A binder for this site on ParE, a plasmid stabilization system protein from Dyadobacter, had to cover helices and a short strand where hydrophobic side chains lay among acidic and polar ones. The problem was to bury the former without stranding the latter. All structures and outcomes here were computed from predicted interfaces, not measured.

Target: MEIEIRPVVISTLAIESLENIYTYGIETFSYSSATVFIEELYVRINQLSSDYLHHPICRFIPTKTGIYRNLQHGRYLVIYRVKPERIEVLNIIHSSRSPTKIRATRKIKI

Starting nanobody: EVQLVESGGGLVQTGGSLRLSCTASGSITDFFLMGWYRQVPGTQYELVAGITARGLTAYEDSVKGRFTISRDNAKNTLYLQMNSLKPEDTGMYYCAGFGTYNARISWGQGTQVTVSS

Modelled complex:
């Protein structure tokens, strides 16, 4: 594997989203199901350190360099930004959310 | 890298109590989710209890009402108070944390809990 490893950092907003997804899962399904889902999602976020180019460019945040990409996990989109020094997870948004909310993630500072 | 070390396991009679501790080498505020898992050798890990950075707690049905998860951020320690223990609670108990900054899951090495009849 010749892809450069880059550390993954997670925004405050994305952490809040993870907590909200977990809470929703516990309340709607079960502690067991919610924890499995969050565990799998987190593992995929961790894997972005090495596979950040394997996921589609985010069609709602087009840029000249294509640095915004998304990873789909279940019904959620992990929106992240590829920087030379690191991978920045900006937010995790339900895939039914409006394009306006998705586009707003480019304003997130880490 | 934050390391997690469990302690407090042991042999206890049915109906007894134990308090497990999980001490982090760094700040536990660097985890958005922490939890306790248990395993009988040769089986899958079983989720026991979890706690979020905001303090939301959740429990597997089989331990609800008997176990209490808590944390002390100042001591960088996660706890599991286990009351009314049953033989089916026997297993190796692991602390785990879902880290924020490096997107990693940290696991402890485990502490054995054995509940005798």
């Amino acid at each position: 594997m010749e892809i450069e490893i880059r550390p993954v950092v997670i925004s405050t907003l994305a952490i809040e989203s993870l907590e909200n997804i977990y809470t929703y899962g516990i309340e709607t399904f079960s502690y067991s199901s919610a924890t499995v889902f969050i565990e799998e999602l987190y593992v995929r976020i961790n894997q972005l350190s090495s596979d950040y180019l394997h996921h589609p460019i985010c069609r709602f945040i087009p840029t000249k360099t294509g640095i915004y990409r998304n990873l789909q996990h279940g019904r959620y989109l992990v929106i992240y930004r590829v920087k030379p020094e690191r991978i920045e997870v900006l937010n995790i948004i339900h895939s039914s959310r409006s394009p306006t909310k998705i586009r707003a993630t480019r304003k997130i500072k880490i | 890298e934050v390391q997690l070390v469990e302690s407090g396991g042991g042999l206890v009679q049915t109906g007894g109590s134990l308090r497990l501790s999980c001490t982090a080498s760094g700040s536990i505020t660097d985890f958005f989710l922490m939890g306790w898992y248990r395993q009988v050798p040769g089986t899958q890990y079983e989720l026991v209890a979890g706690i979020t950075a905001r303090g939301l707690t959740a429990y597997e049905d089989s331990v609800k009402g008997r176990f209490t998860i808590s944390r002390d951020n100042a001591k960088n320690t996660l706890y599991l108070q286990m009351n009314s223990l049953k033989p089916e609670d026997t297993g190796m108990y692991y602390c785990a944390g879902f880290g924020t900054y490096n997107a990693r899951i940290s696991w402890g090495q485990g502490t054995q809990v054995t509940v005798s009849s």

Numbering is sequential along each chain, not by an antibody scheme. Each step mutated the parent, the best nanobody so far.

## Step 1: F98L/R104G

In CDR3, F98 packed on the target's E39 and Y42, and R104 made a backbone hydrogen bond to Y42. The pair was predicted to improve binding and became the parent. L98 kept both contacts, while G104 made a backbone bond to target N46. Smaller residues may have let the loop settle against the helix.

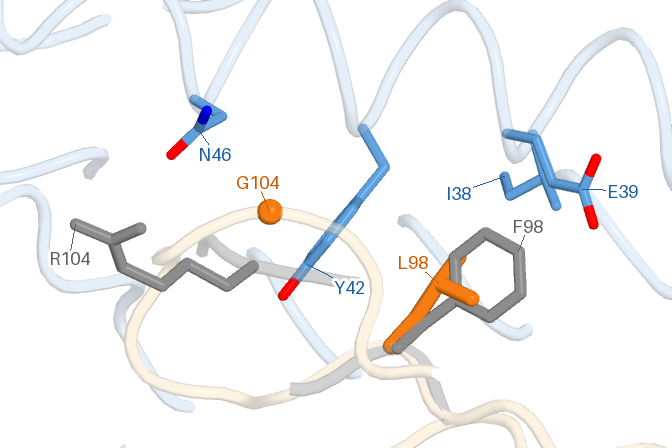
F98L/R104G beside target E39, Y42 and N46, with old side chains gray, new ones orange and the target blue. Here and below, any dashes link polar atoms that lie close in one sampled model; the discussion ignores those that don't recur across predictions.

## Step 2: G50K/L98G/A103I/G104I

G50 and G104 made backbone bonds to target Y31 and N46 respectively, L98 lay against E39 and Y42, and A103 grazed Y42 and N46. The variant badly underperformed in silico. No reliable pose emerged, so crowding at the former glycines remained only a guess.

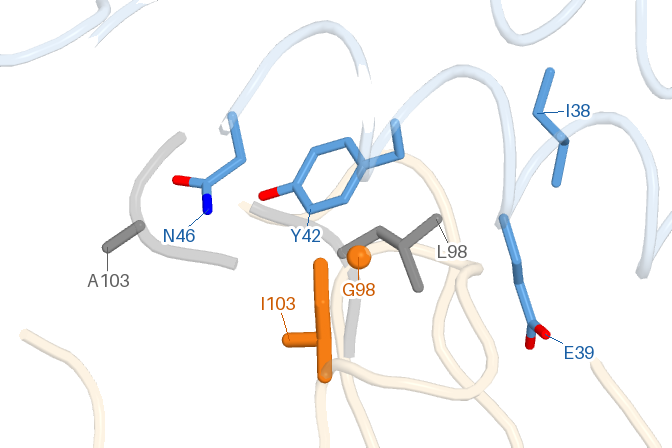
A103I/L98G laid onto the parent's pose, near target E39, Y42 and N46.

## Step 3: T100W/I105Y

T100 paired its backbone with target I10 and touched I15; I105 rested on E39 and Y42. The modelled interface deteriorated. W100 reached target I10, L18, Y42 and I45, and Y105 bonded to Y42. However, the backbone pairing vanished and binder F32 left I15, suggesting that the added bulk displaced useful contacts.

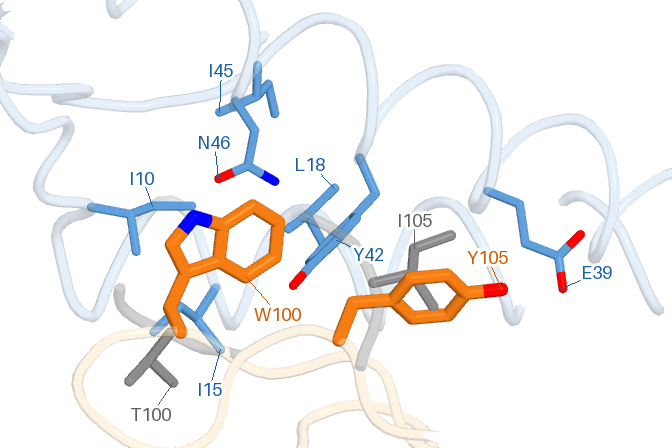
T100W/I105Y among target I10, I15, L18 and Y42.

## Step 4: A53V/R54I

In CDR2, A53 skimmed target E19, while R54 formed a salt bridge with it and hydrogen-bonded to N20. This step was predicted to impair binding severely. Both replacements stayed near E19, probably covering its carboxylate without offering a polar partner.

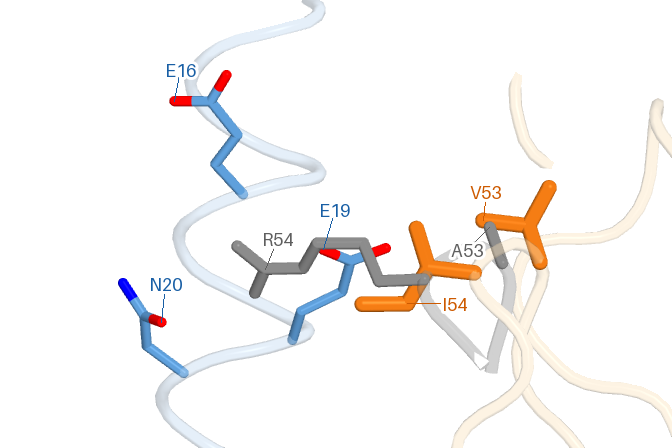
A53V/R54I beside target E16, E19 and N20.

## Step 5: Y101M/N102W

Y101 brushed target V8, V9 and Y42. N102 paired backbones with V8 and nestled among I10, Y42, I45 and N46. The variant performed about equally in silico and was not kept. W102 moved to target P7, V8 and V9, while M101 paired with I10, perhaps trading one strand bond for another.

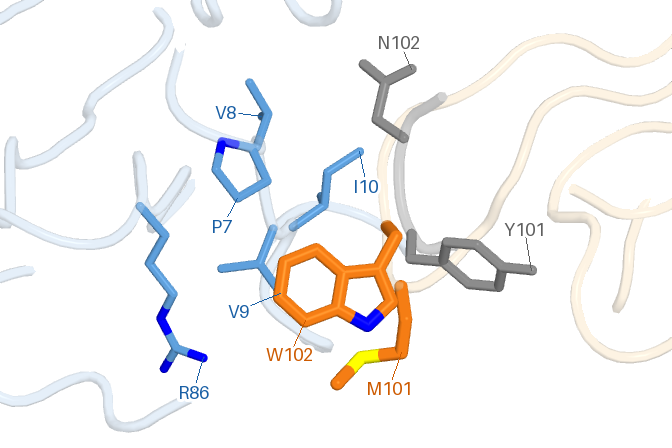
Y101M/N102W near target P7 to I10, with the parent laid onto the new pose.

## Step 6: F32W/L56K/A58G/Y101R

F32, in CDR1, packed on target I15, L18 and Y42, and A58 on Y31. L56 only grazed T23 and I26, as Y101 did the strand. This variant outperformed the parent in silico and replaced it.

W32 additionally reached target E19 and I38. K56 lay along T23 and I26 and formed a salt bridge with E27, suiting lysine's hydrocarbon stem and charged tip. G58 left room near Y31, and R101 paired backbones with I10. Any of these could have contributed.

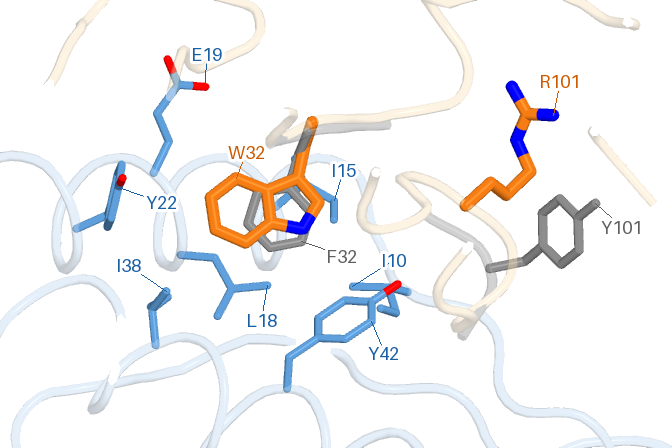
F32W/Y101R with target I10, I15, L18, I38 and Y42.

## Step 7: L33Y/K56Y/G58I/R101W

L33 touched target Y22, K56 bridged to E27, G58 skimmed I26 and Y31, and R101 paired with I10. The modelled interface deteriorated sharply. Y33 gained a hydrogen bond to Y22, but the salt bridge disappeared, as did backbone bonds from binder A49 and G50 to target Y31. I58, now against Y31, may have wedged the surfaces apart.

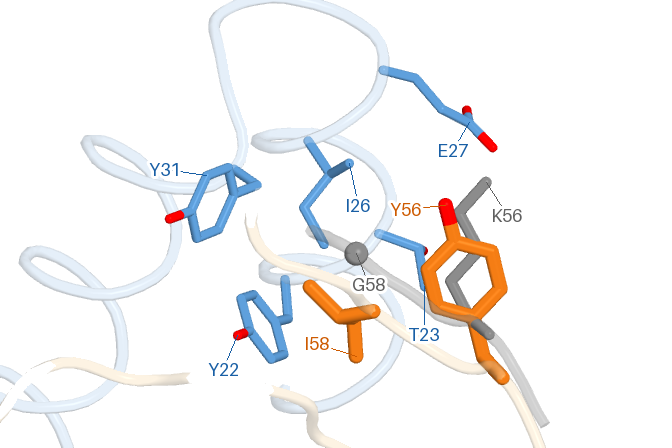
K56Y/G58I facing target T23, I26, E27 and Y31.

## Step 8: R54E/K56I/L98M/A103V

R54 and K56 bridged to target E19 and E27; L98 touched Y42, and A103 the strand and N46. Predicted binding hardly changed, and the parent stayed. Both bridges were lost, and E54 faced the like charge of E19. Added packing, M98 on target E39 and V103 on Y42, may have compensated.

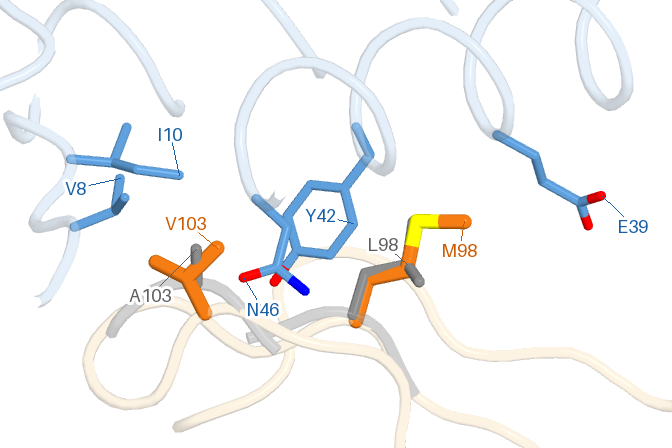
A103V/L98M near target V8, I10, E39 and Y42.

## Step 9: G55D/T100I

G55 had no lasting target contact, and T100 lightly touched target I10 and I15. The pair underperformed in silico. I100 packed on I15, D55 found no partner, and binder K56 slipped off I26. Losing glycine's flexibility might have disturbed CDR2, though the contacts gave no clear explanation.

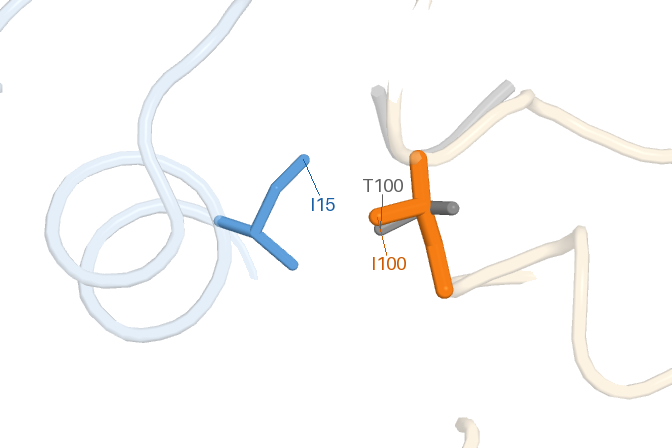
T100I beside target I15.

## Step 10: W32L/T52Y/R54E/G104V

W32 spanned the hydrophobic patch around target L18, T52 and R54 bonded to E19, and G104 to Y42. These mutations were predicted to impair binding greatly. L32 lost target I15 and I38, Y52 shifted toward I26, and the replaced residues' polar bonds disappeared. Binder A49 also released Y31, so the damage was probably spread widely.

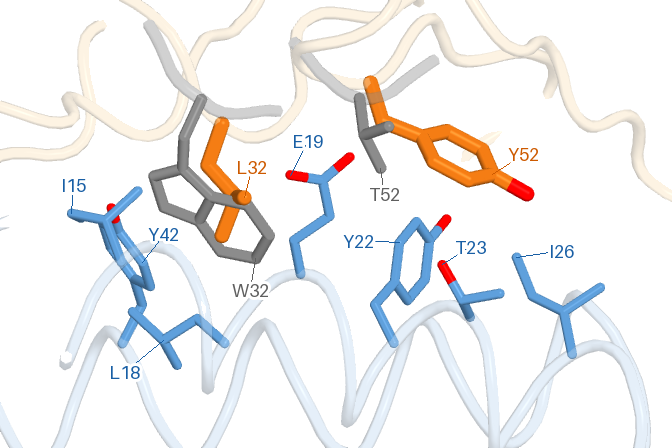
W32L/T52Y among target I15, L18, E19, Y22 and I26.

## Step 11: W32F/A53S/T100A/N102Y

W32 covered the same patch, while A53, T100 and N102 only brushed the target, near E19, I15 and V9 respectively. The modelled interface held roughly level, and the parent remained. F32 kept all of tryptophan's partners, suggesting that either ring could serve. A100 touched target I15, and Y102 touched V9.

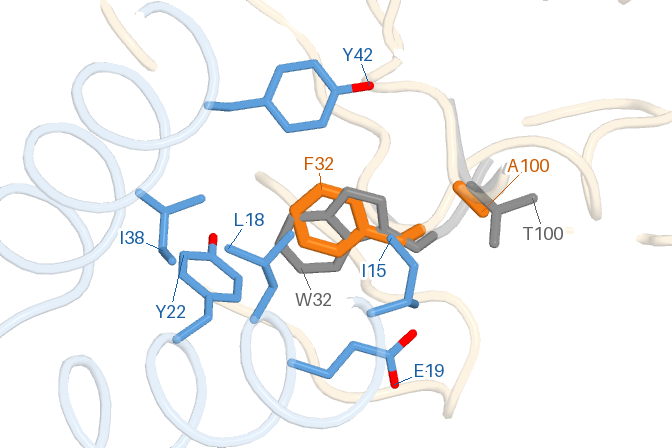
W32F/T100A with target I15, L18, I38 and Y42.

## Step 12: Y59W/I105V

Y59 grazed target Y31, and I105 packed on Y42. In silico the variant roughly matched the parent, which was retained. W59 remained peripheral and V105 still reached Y42, which probably explained the tolerance, although binder A103 lost its hold on V8.

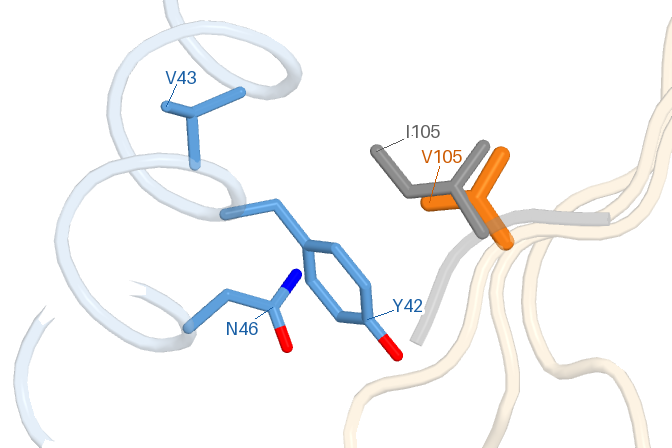
I105V next to target Y42, V43 and N46.

## Step 13: L98E/G99P

L98 rested on target Y42, and G99 made a backbone bond to it. The modelled interface deteriorated. P99 preserved that bond, but E98 sat near target E39, and binder I105 left Y42. Charge repulsion or a stiffer loop could have been responsible.

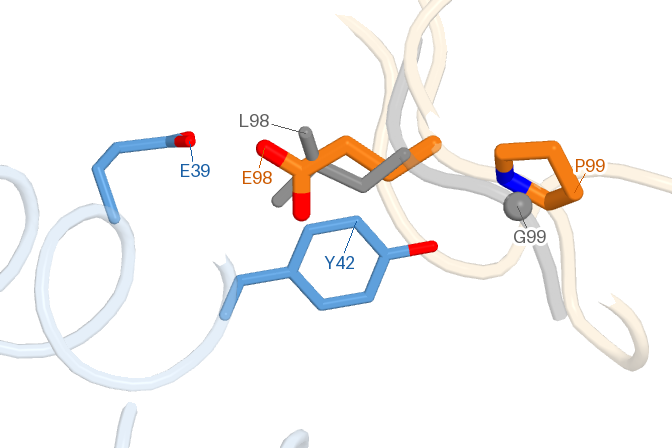
L98E/G99P against target E39 and Y42.

## Step 14: L33V/A53W/G58R/Y59S

L33 packed on target Y22; A53 skimmed E19, and G58 and Y59 skimmed Y31. The variant underperformed by a wide margin in silico. W53 bonded to E19, but V33 nearly lost Y22. R58 pressed on target I26 and Y31, while binder L47 and A49 lost S32 and Y31, again suggesting crowding.

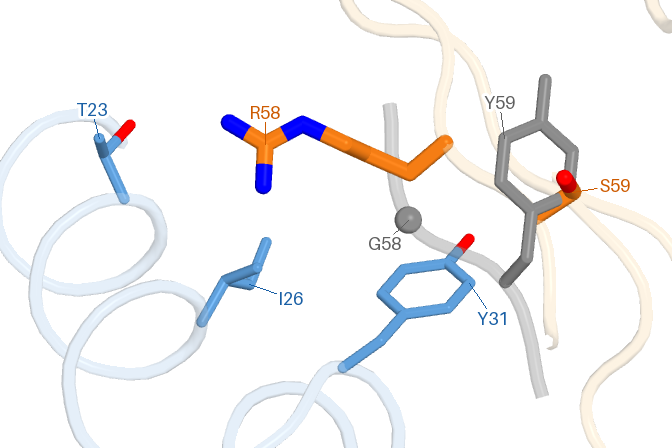
G58R/Y59S near target T23, I26 and Y31.

## Step 15: T52N/R54N

Both original residues bonded to target E19, with T52 also touching Y22 and R54 reaching N20. The pair was predicted to impair binding. N52 kept only Y22, and N54 only a hydrogen bond to E19. The short, neutral amides apparently held this helix less well.

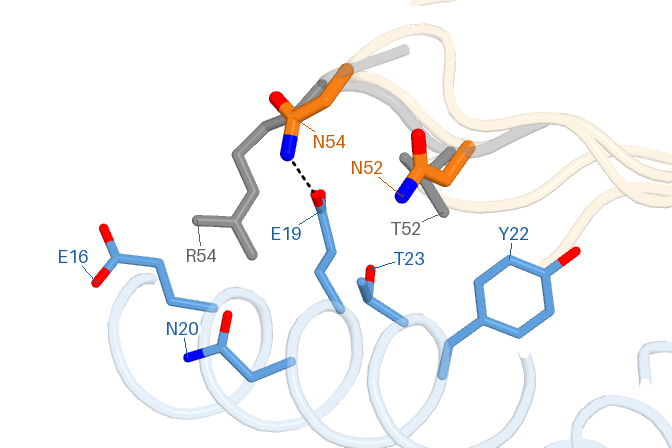
T52N/R54N with target E19, N20 and Y22.

## Step 16: R54T/L98W

R54 engaged target E19 and N20, and L98 touched Y42. The result underperformed in silico. T54 kept a hydrogen bond to E19 without the salt bridge. W98 spread onto target I38 and E39, but binder R101 and A103 lost their strand pairing, perhaps because the large ring shifted CDR3.

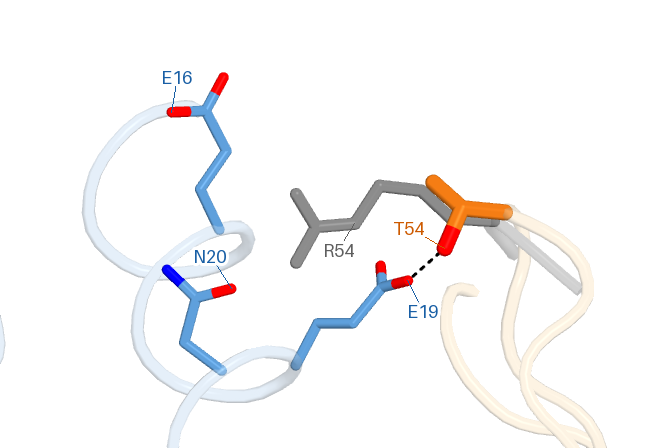
R54T beside target E16, E19 and N20.

## Step 17: G58A/L98S

G58 lay just at the edge of target I26 and Y31, and L98 sat on Y42. The modelled interface deteriorated markedly. A58 packed on I26 and Y31, and binder L47 and A49 again lost S32 and Y31. Yet the starting design had held those contacts with A58, so the methyl alone was not a sufficient explanation. S98 still touched Y42 but offered less hydrophobic surface.

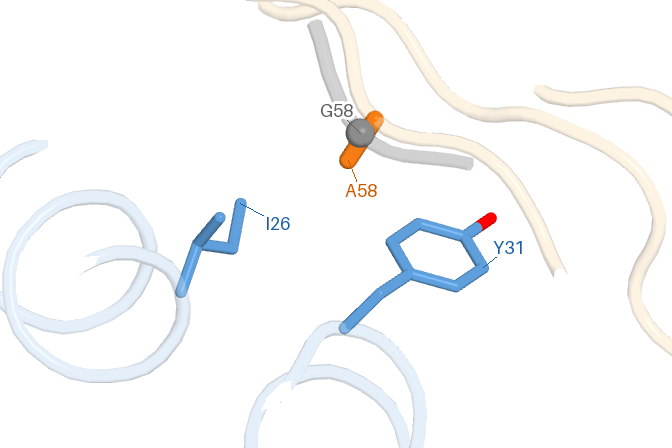
G58A against target I26 and Y31.

## What the predictions favored

The best design came from step 6. It carried F32W/L56K/A58G/F98L/Y101R/R104G and far outperformed the start in silico, with a confidently modelled interface.

Final nanobody: EVQLVESGGGLVQTGGSLRLSCTASGSITDFWLMGWYRQVPGTQYELVAGITARGKTGYEDSVKGRFTISRDNAKNTLYLQMNSLKPEDTGMYYCAGLGTRNAGISWGQGTQVTVSS

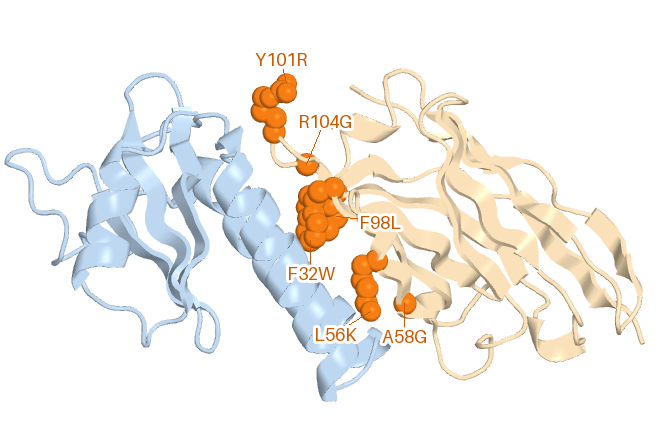
The final complex, with the target pale blue, the binder pale orange and mutated side chains as orange spheres.

Because mutations came in groups, the preferences at individual positions were inferences. The predictions favored an aromatic residue at binder position 32 over target I15, L18, I38 and Y42, and a medium hydrophobic one, leucine or methionine, at 98 against Y42. They also favored a compact CDR3, with glycine at 104, a small residue at 100 and backbone pairing to target V8 and I10.

On the acidic helix, the preferred binder residues were T52 and R54 at target E19, and K56 at E27, although one variant lost both salt bridges without a net predicted cost. Around target Y31, the models favored keeping binder G58, the packing of L47 and the backbone bonds of A49 and G50. They argued against bulk at 58 or 100, acid at 98 beside target E39, and extra side-chain contacts gained at the expense of those backbone bonds.